User: What chemical problem does this site on Cu-Zn superoxide dismutase from Mucoromycota pose for a minibinder?

Target: MTIEAICVLRDNKSNIQGKITFTQESEDAAVNVSAHLTGLAPGKHGFHIHEYGDNSNGCLSAGAHYNPHKKTHGCPTSLDRHVGDLGNIVADAEGVATLHHKDEHNLLKLIGPYSVIGRTIVVHKDEDDLGTGANEDSLKTGNAGDRLACGVIGISNPAK

Starting binder: DNMEYKVDLRYNKETKKYEVVLEDNDGSYPPVEVTKKEAKEVFGDDFKEKELTDSWKSKEISKEKYEINKKLLLKYKKRQQ

The predicted pose of the binder on its target:
């Protein structure tokens, strides 16, 4: 049974737009994340799931990186990372960014108490240093900076 | 400021040690292993080991307590090295 979730990024006073899809072939399968965004400055941008699907104060009310297991900030291929740590999305010279991530460690869930549905995707201004930076904040936020755009992850409509 | 500050506490039955996490609205720092006495210093006295075994308890704290706890946890972490 395939499970699908979707996040649509809307203009939050920026020109950033796009769609992120989450697919899982079964409850125990690795989640695949696919993203296509436009309107980003060229380069790397931190790309994370934040805990709350709460946009009442823009992207700030989404809270911190989704970290239900109280791990460190890290790269997306590490077991020792926030569940929401999806690393960087990379924009080309035209401001188009794509990402394809298979969550091999099965930290992302679309079902159960740790589901990411109803939480928020945030795209950051700066590059995520993936926990390798020189300051203490590297292990907290990856030094990714301001929140440029965000959207709530919802249940995908199968009929589309 | 409008930042929310929290301290989280768990007892890890595998290591037989307490673990503390500090977090705010921007993110959370890595867990630090602490003794029971140190857990009382950063979290307070209102916990029982059974209720914390592999289960996190959280408290909202003031900015002042958060900054004090940050310094304490760095000290505890360096002691272990």

Advisor: The site is mostly polar loops and short helices, with positive K70, K140 and R147 alongside negative E136 and D137. A binder has to complement both charges while replacing the hydrogen bonds these groups make with water. All structures and binding changes here come from computer prediction, with none measured in the lab.

User: The starting design is the first incumbent, or best so far. What do E4S, W56F and K70R do to it?

Advisor: The variant ranks better and becomes the incumbent. In strand 4, binder F56 rests against target K70, as the tryptophan did. The binder's own position 70, in helix 2, gains a salt bridge to target E136 as arginine, while loop position 4 still has no steady contact. Binder D24 also settles against target K140, and binder N25 adds contacts with target L60 and G63. The salt bridge may help, but no substitution can be credited alone.

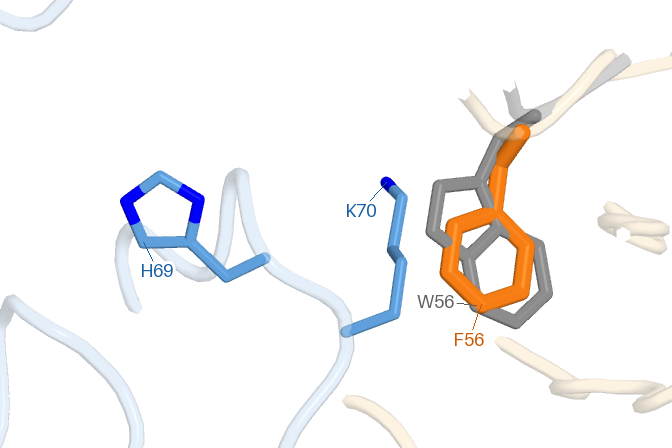
W56F beside target H69 and K70, with the old side chain gray, the new one orange and target residues blue. Each close-up shows one of several predicted models, with close polar atoms joined by dashes; a bond that most other predictions lack is treated as absent in the text.

User: What happens with K6A and F56L?

Advisor: Predicted affinity falls sharply, and the binder cannot be placed reliably. In the incumbent, K6 in strand 1 hydrogen-bonds to target Y52, which alanine's side chain cannot do. Leucine also lacks the flat ring that F56 lays against target K70. Either loss could be responsible.

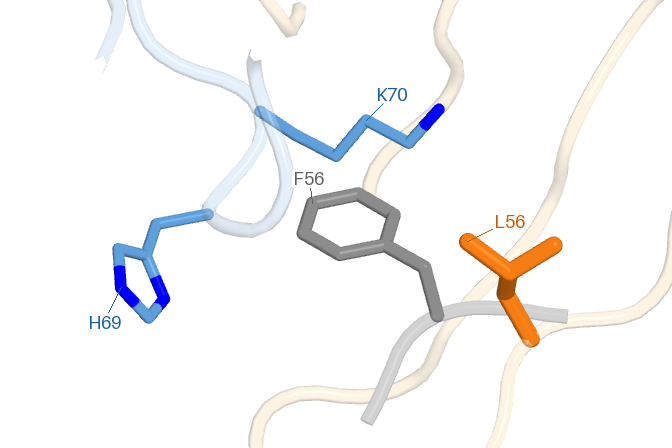
F56L with target H69 and K70.

User: How do D26E and G27E fare?

Advisor: They rank far worse, leaving the binding arrangement uncertain. Binder loop residue D26 normally pairs with target R147, while G27 grazes target A64, H65, K140 and T141. Glutamate keeps the charge at 26 but extends its reach, and at 27 adds bulk where there was no side chain. The loop may have too little room for that.

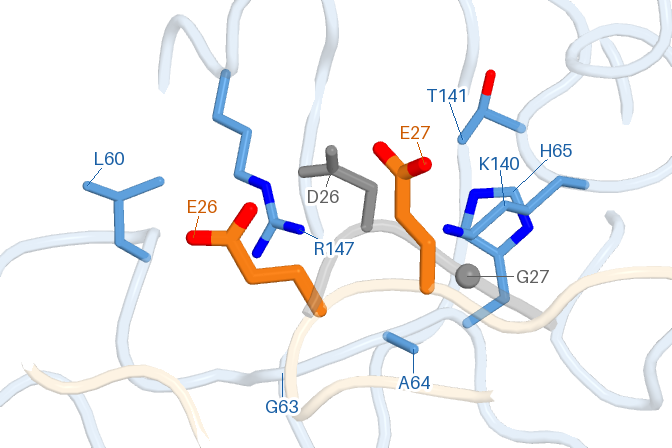
D26E and G27E among target L60, G63, A64, H65, K140, T141 and R147.

User: And N25W with Y29M, in the same loop?

Advisor: This is expected to be a much weaker binder. W25 lies against target L60 and R147 and keeps the backbone hydrogen bond to A64, but loses the hydrogen bonds N25 made to L60 and R147. M29 still touches target E136 and K140, without tyrosine's hydrogen bond to D137. Binder D24 also stops packing against target K140, and binder S28 loses its bond to target H82. Nonpolar contact seems a poor replacement for this polar network.

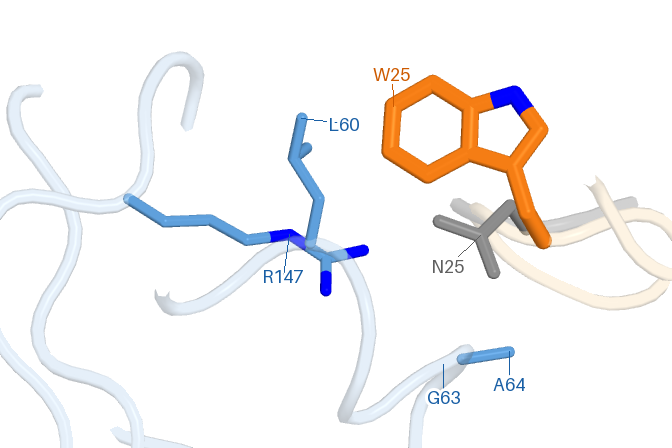
N25W near target L60, G63, A64 and R147.

User: What about E23T, D26Q and F56L?

Advisor: Together they are expected to reduce affinity greatly, and no dependable complex emerges. The first two remove the charges behind the incumbent's salt bridges, from E23 in strand 2 to target K70 and from D26 to target R147. The third removes the ring beside target K70. Their separate costs are unknown.

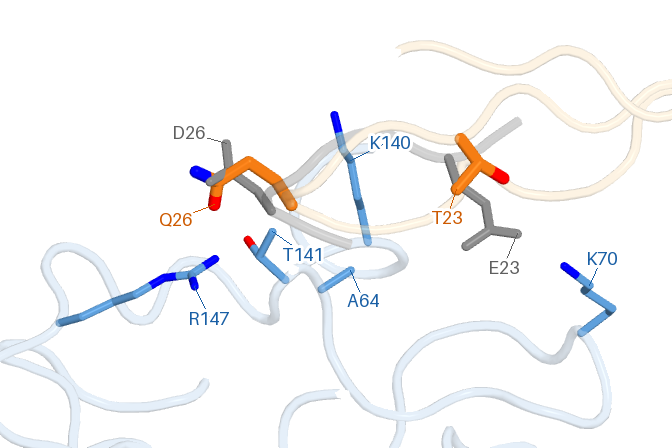
D26Q and E23T with target A64, K70, K140, T141 and R147.

User: The next trial makes E67K and L74F in helix 2. What follows?

Advisor: Predicted affinity rises, so both substitutions carry forward in a new incumbent. Binder position 67 has no steady target contact either way, and F74 only brushes target E136, where leucine sat snugly. At the binder's N-terminus, M3 gains packing against target L60 and S61. That could reflect a small shift in fit, but the local contacts do not explain the gain.

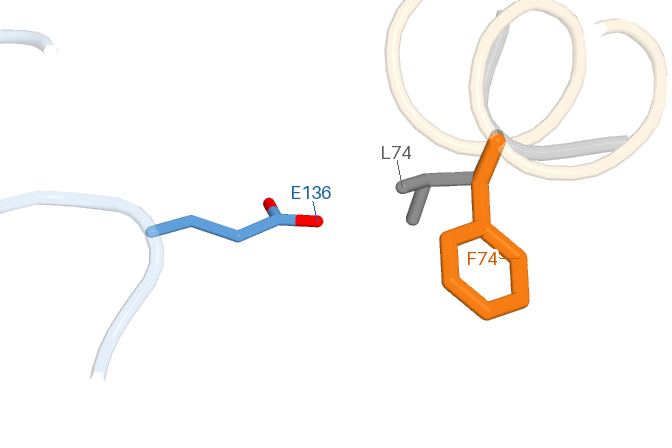
L74F beside target E136.

User: Does K6E with F56E change the ranking?

Advisor: It ranks far worse, with no trustworthy placement. K6E reverses the charge of the binder's hydrogen-bond partner for target Y52. E56 could in principle attract target K70, but gives up the ring that packs against it. Any such attraction appears insufficient to offset the two losses.

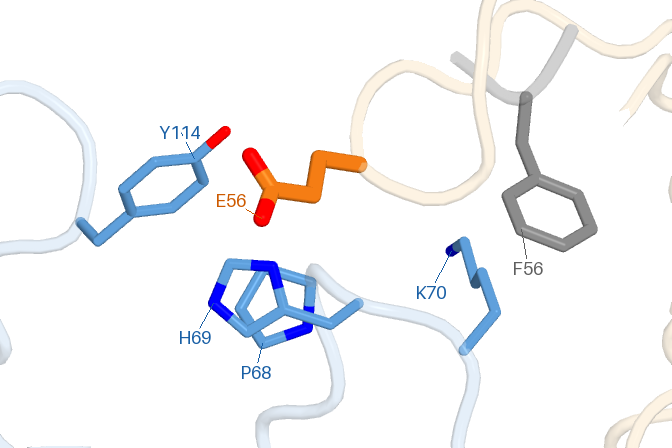
F56E laid onto the earlier design's pose, with target P68, H69, K70 and Y114.

User: What does V42F do by itself?

Advisor: It is expected to enhance affinity, and this variant takes over as incumbent. Neither side chain, in binder helix 1, makes steady contact with the target. The changes come in helix 2: binder R70 switches its salt bridge from target E136 to D137, while binder K77 pairs with E136 and F74 packs against it. Perhaps the larger side chain adjusts how the helices sit together, though that is an inference.

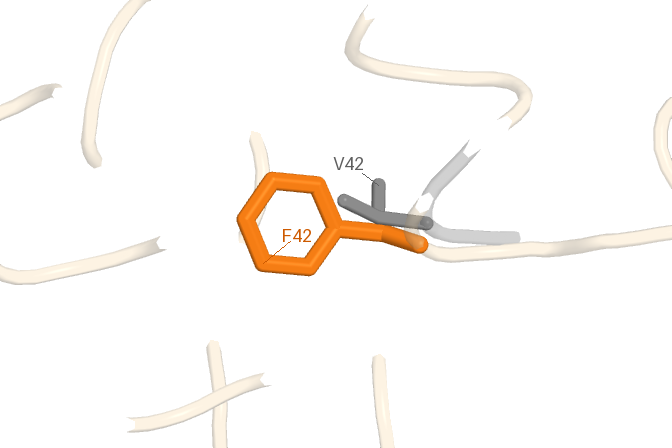
V42F, with no target residue close enough to be drawn.

User: How about D8K, V21A and F56L?

Advisor: The result is expected to be a far weaker binder, and its position on the target is unresolved. All three positions face target K70. In the incumbent, D8 in strand 1 packs against it and forms a salt bridge, V21 in strand 2 touches it lightly, and F56 lies alongside. The variant puts a like charge next to that lysine and trims its nonpolar surroundings, which plausibly spoils the fit.

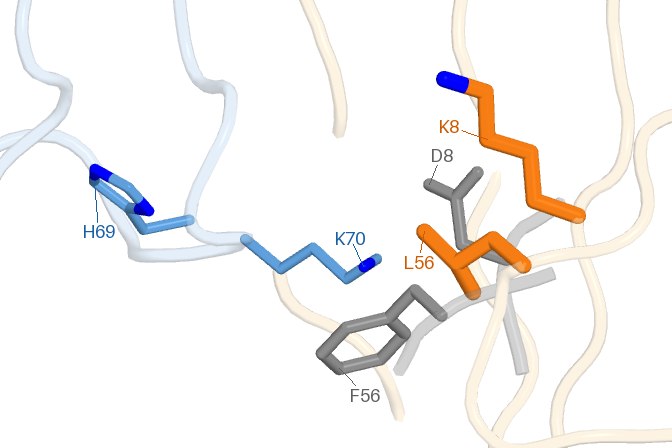
F56L and D8K near target H69 and K70.

User: What comes of V21I, P30V and F74M?

Advisor: Predicted affinity drops steeply, and no convincing bound structure appears. Binder loop residue P30 normally nestles against target T72 and L139, and valine lacks its backbone constraint. Isoleucine adds bulk near target K70, while methionine replaces the ring against target E136 with a flexible chain. This trial cannot tell those effects apart.

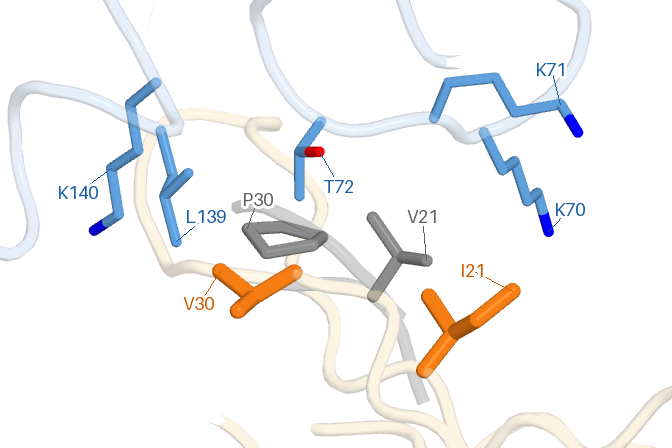
P30V and V21I with target K70, K71, T72, L139 and K140.

User: And if P30V is paired with F56Y?

Advisor: That also ranks far worse, without a reliable pose. Tyrosine keeps a ring at the position facing target K70 but adds a hydroxyl, while valine again replaces the proline against target T72 and L139. P30V is common to both trials, which makes it a suspect, though neither isolates it.

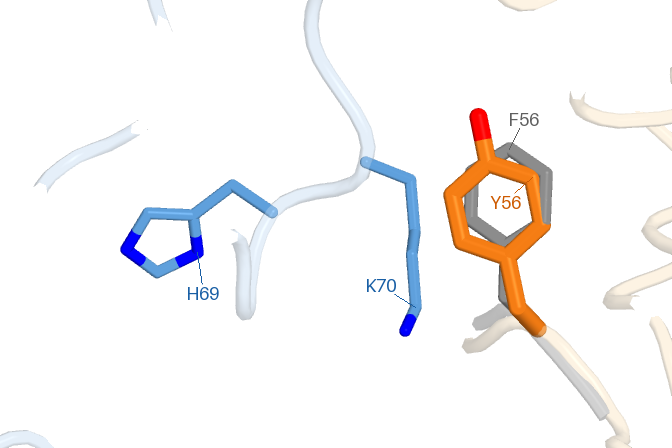
F56Y laid onto the earlier design's pose, beside target H69 and K70.

User: What does F56Q do alone?

Advisor: It is expected to reduce affinity severely, and the binder's placement becomes uncertain. As a lone substitution, it shows that position 56 matters. Phenylalanine, like the original tryptophan, offers a broad face to the hydrocarbon stem of target K70. A flexible, polar glutamine probably cannot supply that packing, and may also support the binder's own fold less well.

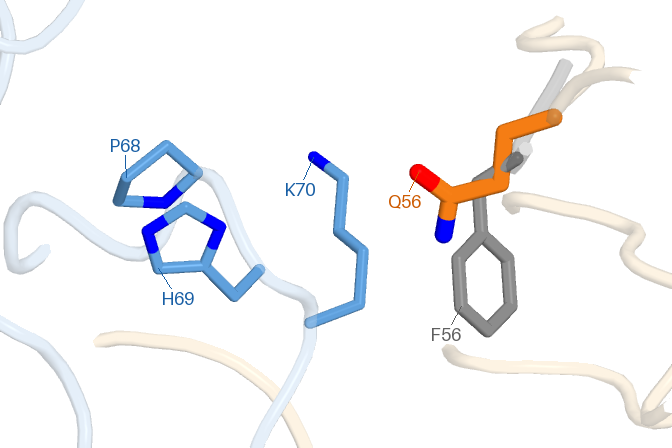
F56Q laid onto the earlier design's pose, with target P68, H69 and K70.

User: How does Y29W compare?

Advisor: It ranks worse than the incumbent. Binder W29 packs against target E136, D137 and K140, but tyrosine's hydrogen bond to D137 is gone, as it was with methionine. Binder V21 moves into closer contact with target K70, yet binder S28 loses its bond to target H82 and binder R70 its salt bridge to D137. Tyrosine seems to suit this spot by combining a ring with a well-placed hydroxyl.

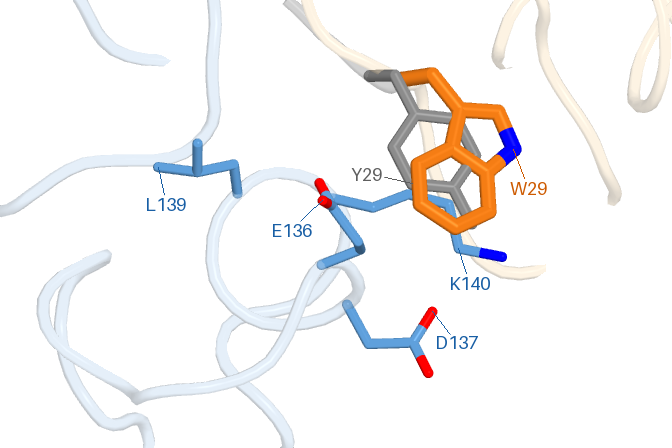
Y29W among target E136, D137, L139 and K140.

User: What is the effect of S58L?

Advisor: Predicted affinity falls a long way, with no credible docking arrangement. In the incumbent, S58 in strand 4 only skims target K70, so lost contact hardly explains the result. Leucine may crowd the space around that lysine or disturb the binder's strand.

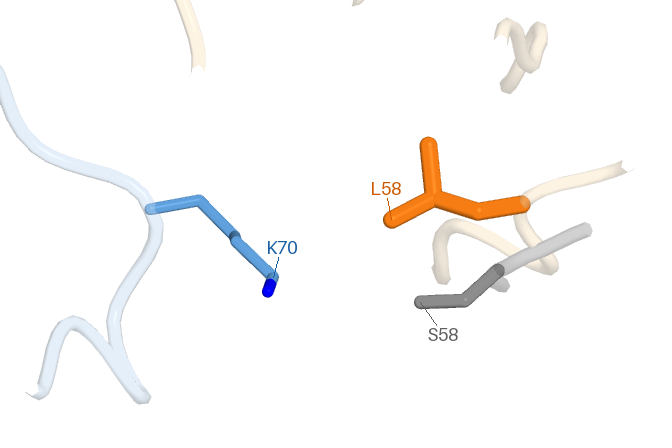
S58L beside target K70.

User: And V21L, D26E and S28A together?

Advisor: They rank far worse. Binder L21 packs more closely on target K70, but binder D8 loses its packing and salt bridge there. E26 only grazes target R147 and its neighbors, without aspartate's salt bridge, and A28 lacks the hydrogen bonds serine made to target N67 and H82. Binder K6 also lets go of target Y52. A new hydrogen bond from binder Y66 to target K140 apparently cannot make up for all this.

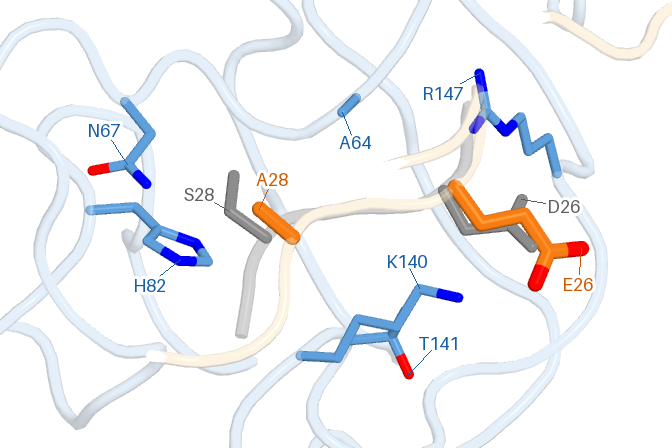
D26E and S28A with target A64, N67, H82, K140, T141 and R147.

User: Which design comes out best overall?

Advisor: The incumbent from the V42F trial, carrying E4S, V42F, W56F, E67K, K70R and L74F. It ranks far better than the start, and its interface is predicted with confidence.

Final binder: DNMSYKVDLRYNKETKKYEVVLEDNDGSYPPVEVTKKEAKEFFGDDFKEKELTDSFKSKEISKEKYKINRKLLFKYKKRQQ

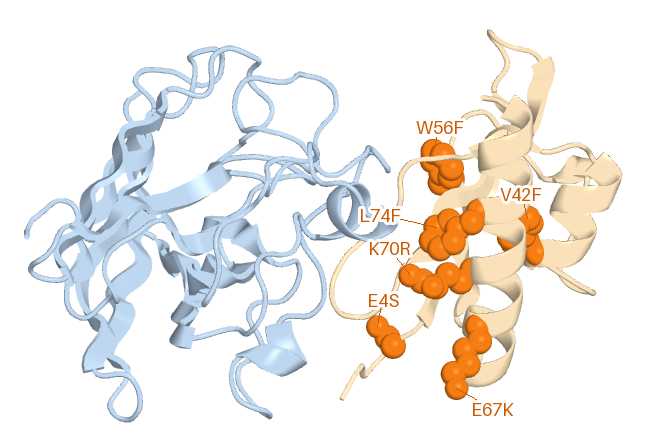
The whole final complex, with the target pale blue, the binder pale orange and side chains that differ from the start as orange spheres.

User: So what does this target want from a binder?

Advisor: The predictions favor surrounding target K70 with acidic binder residues at 8 and 23, an aromatic ring at 56 and a small side chain at 58. They also favor a compact, polar binder loop: D24 and D26 pair with target K140 and R147, N25 and S28 supply hydrogen bonds, Y29 reaches target D137, and P30 rests on target T72 and L139. Binder R70 and K77 complement target D137 and E136, with F74 packed alongside, while binder K6 bonds to target Y52 and M3 covers target L60 and S61. Away from the interface, phenylalanine is preferred to valine at binder position 42.

The clearest things to avoid, each seen alone, are glutamine at 56, leucine at 58 and tryptophan at 29. Enlarging loop residues 25 to 27, replacing P30 or removing the acids near target K70 also looks unfavorable, though that evidence comes only from combined substitutions.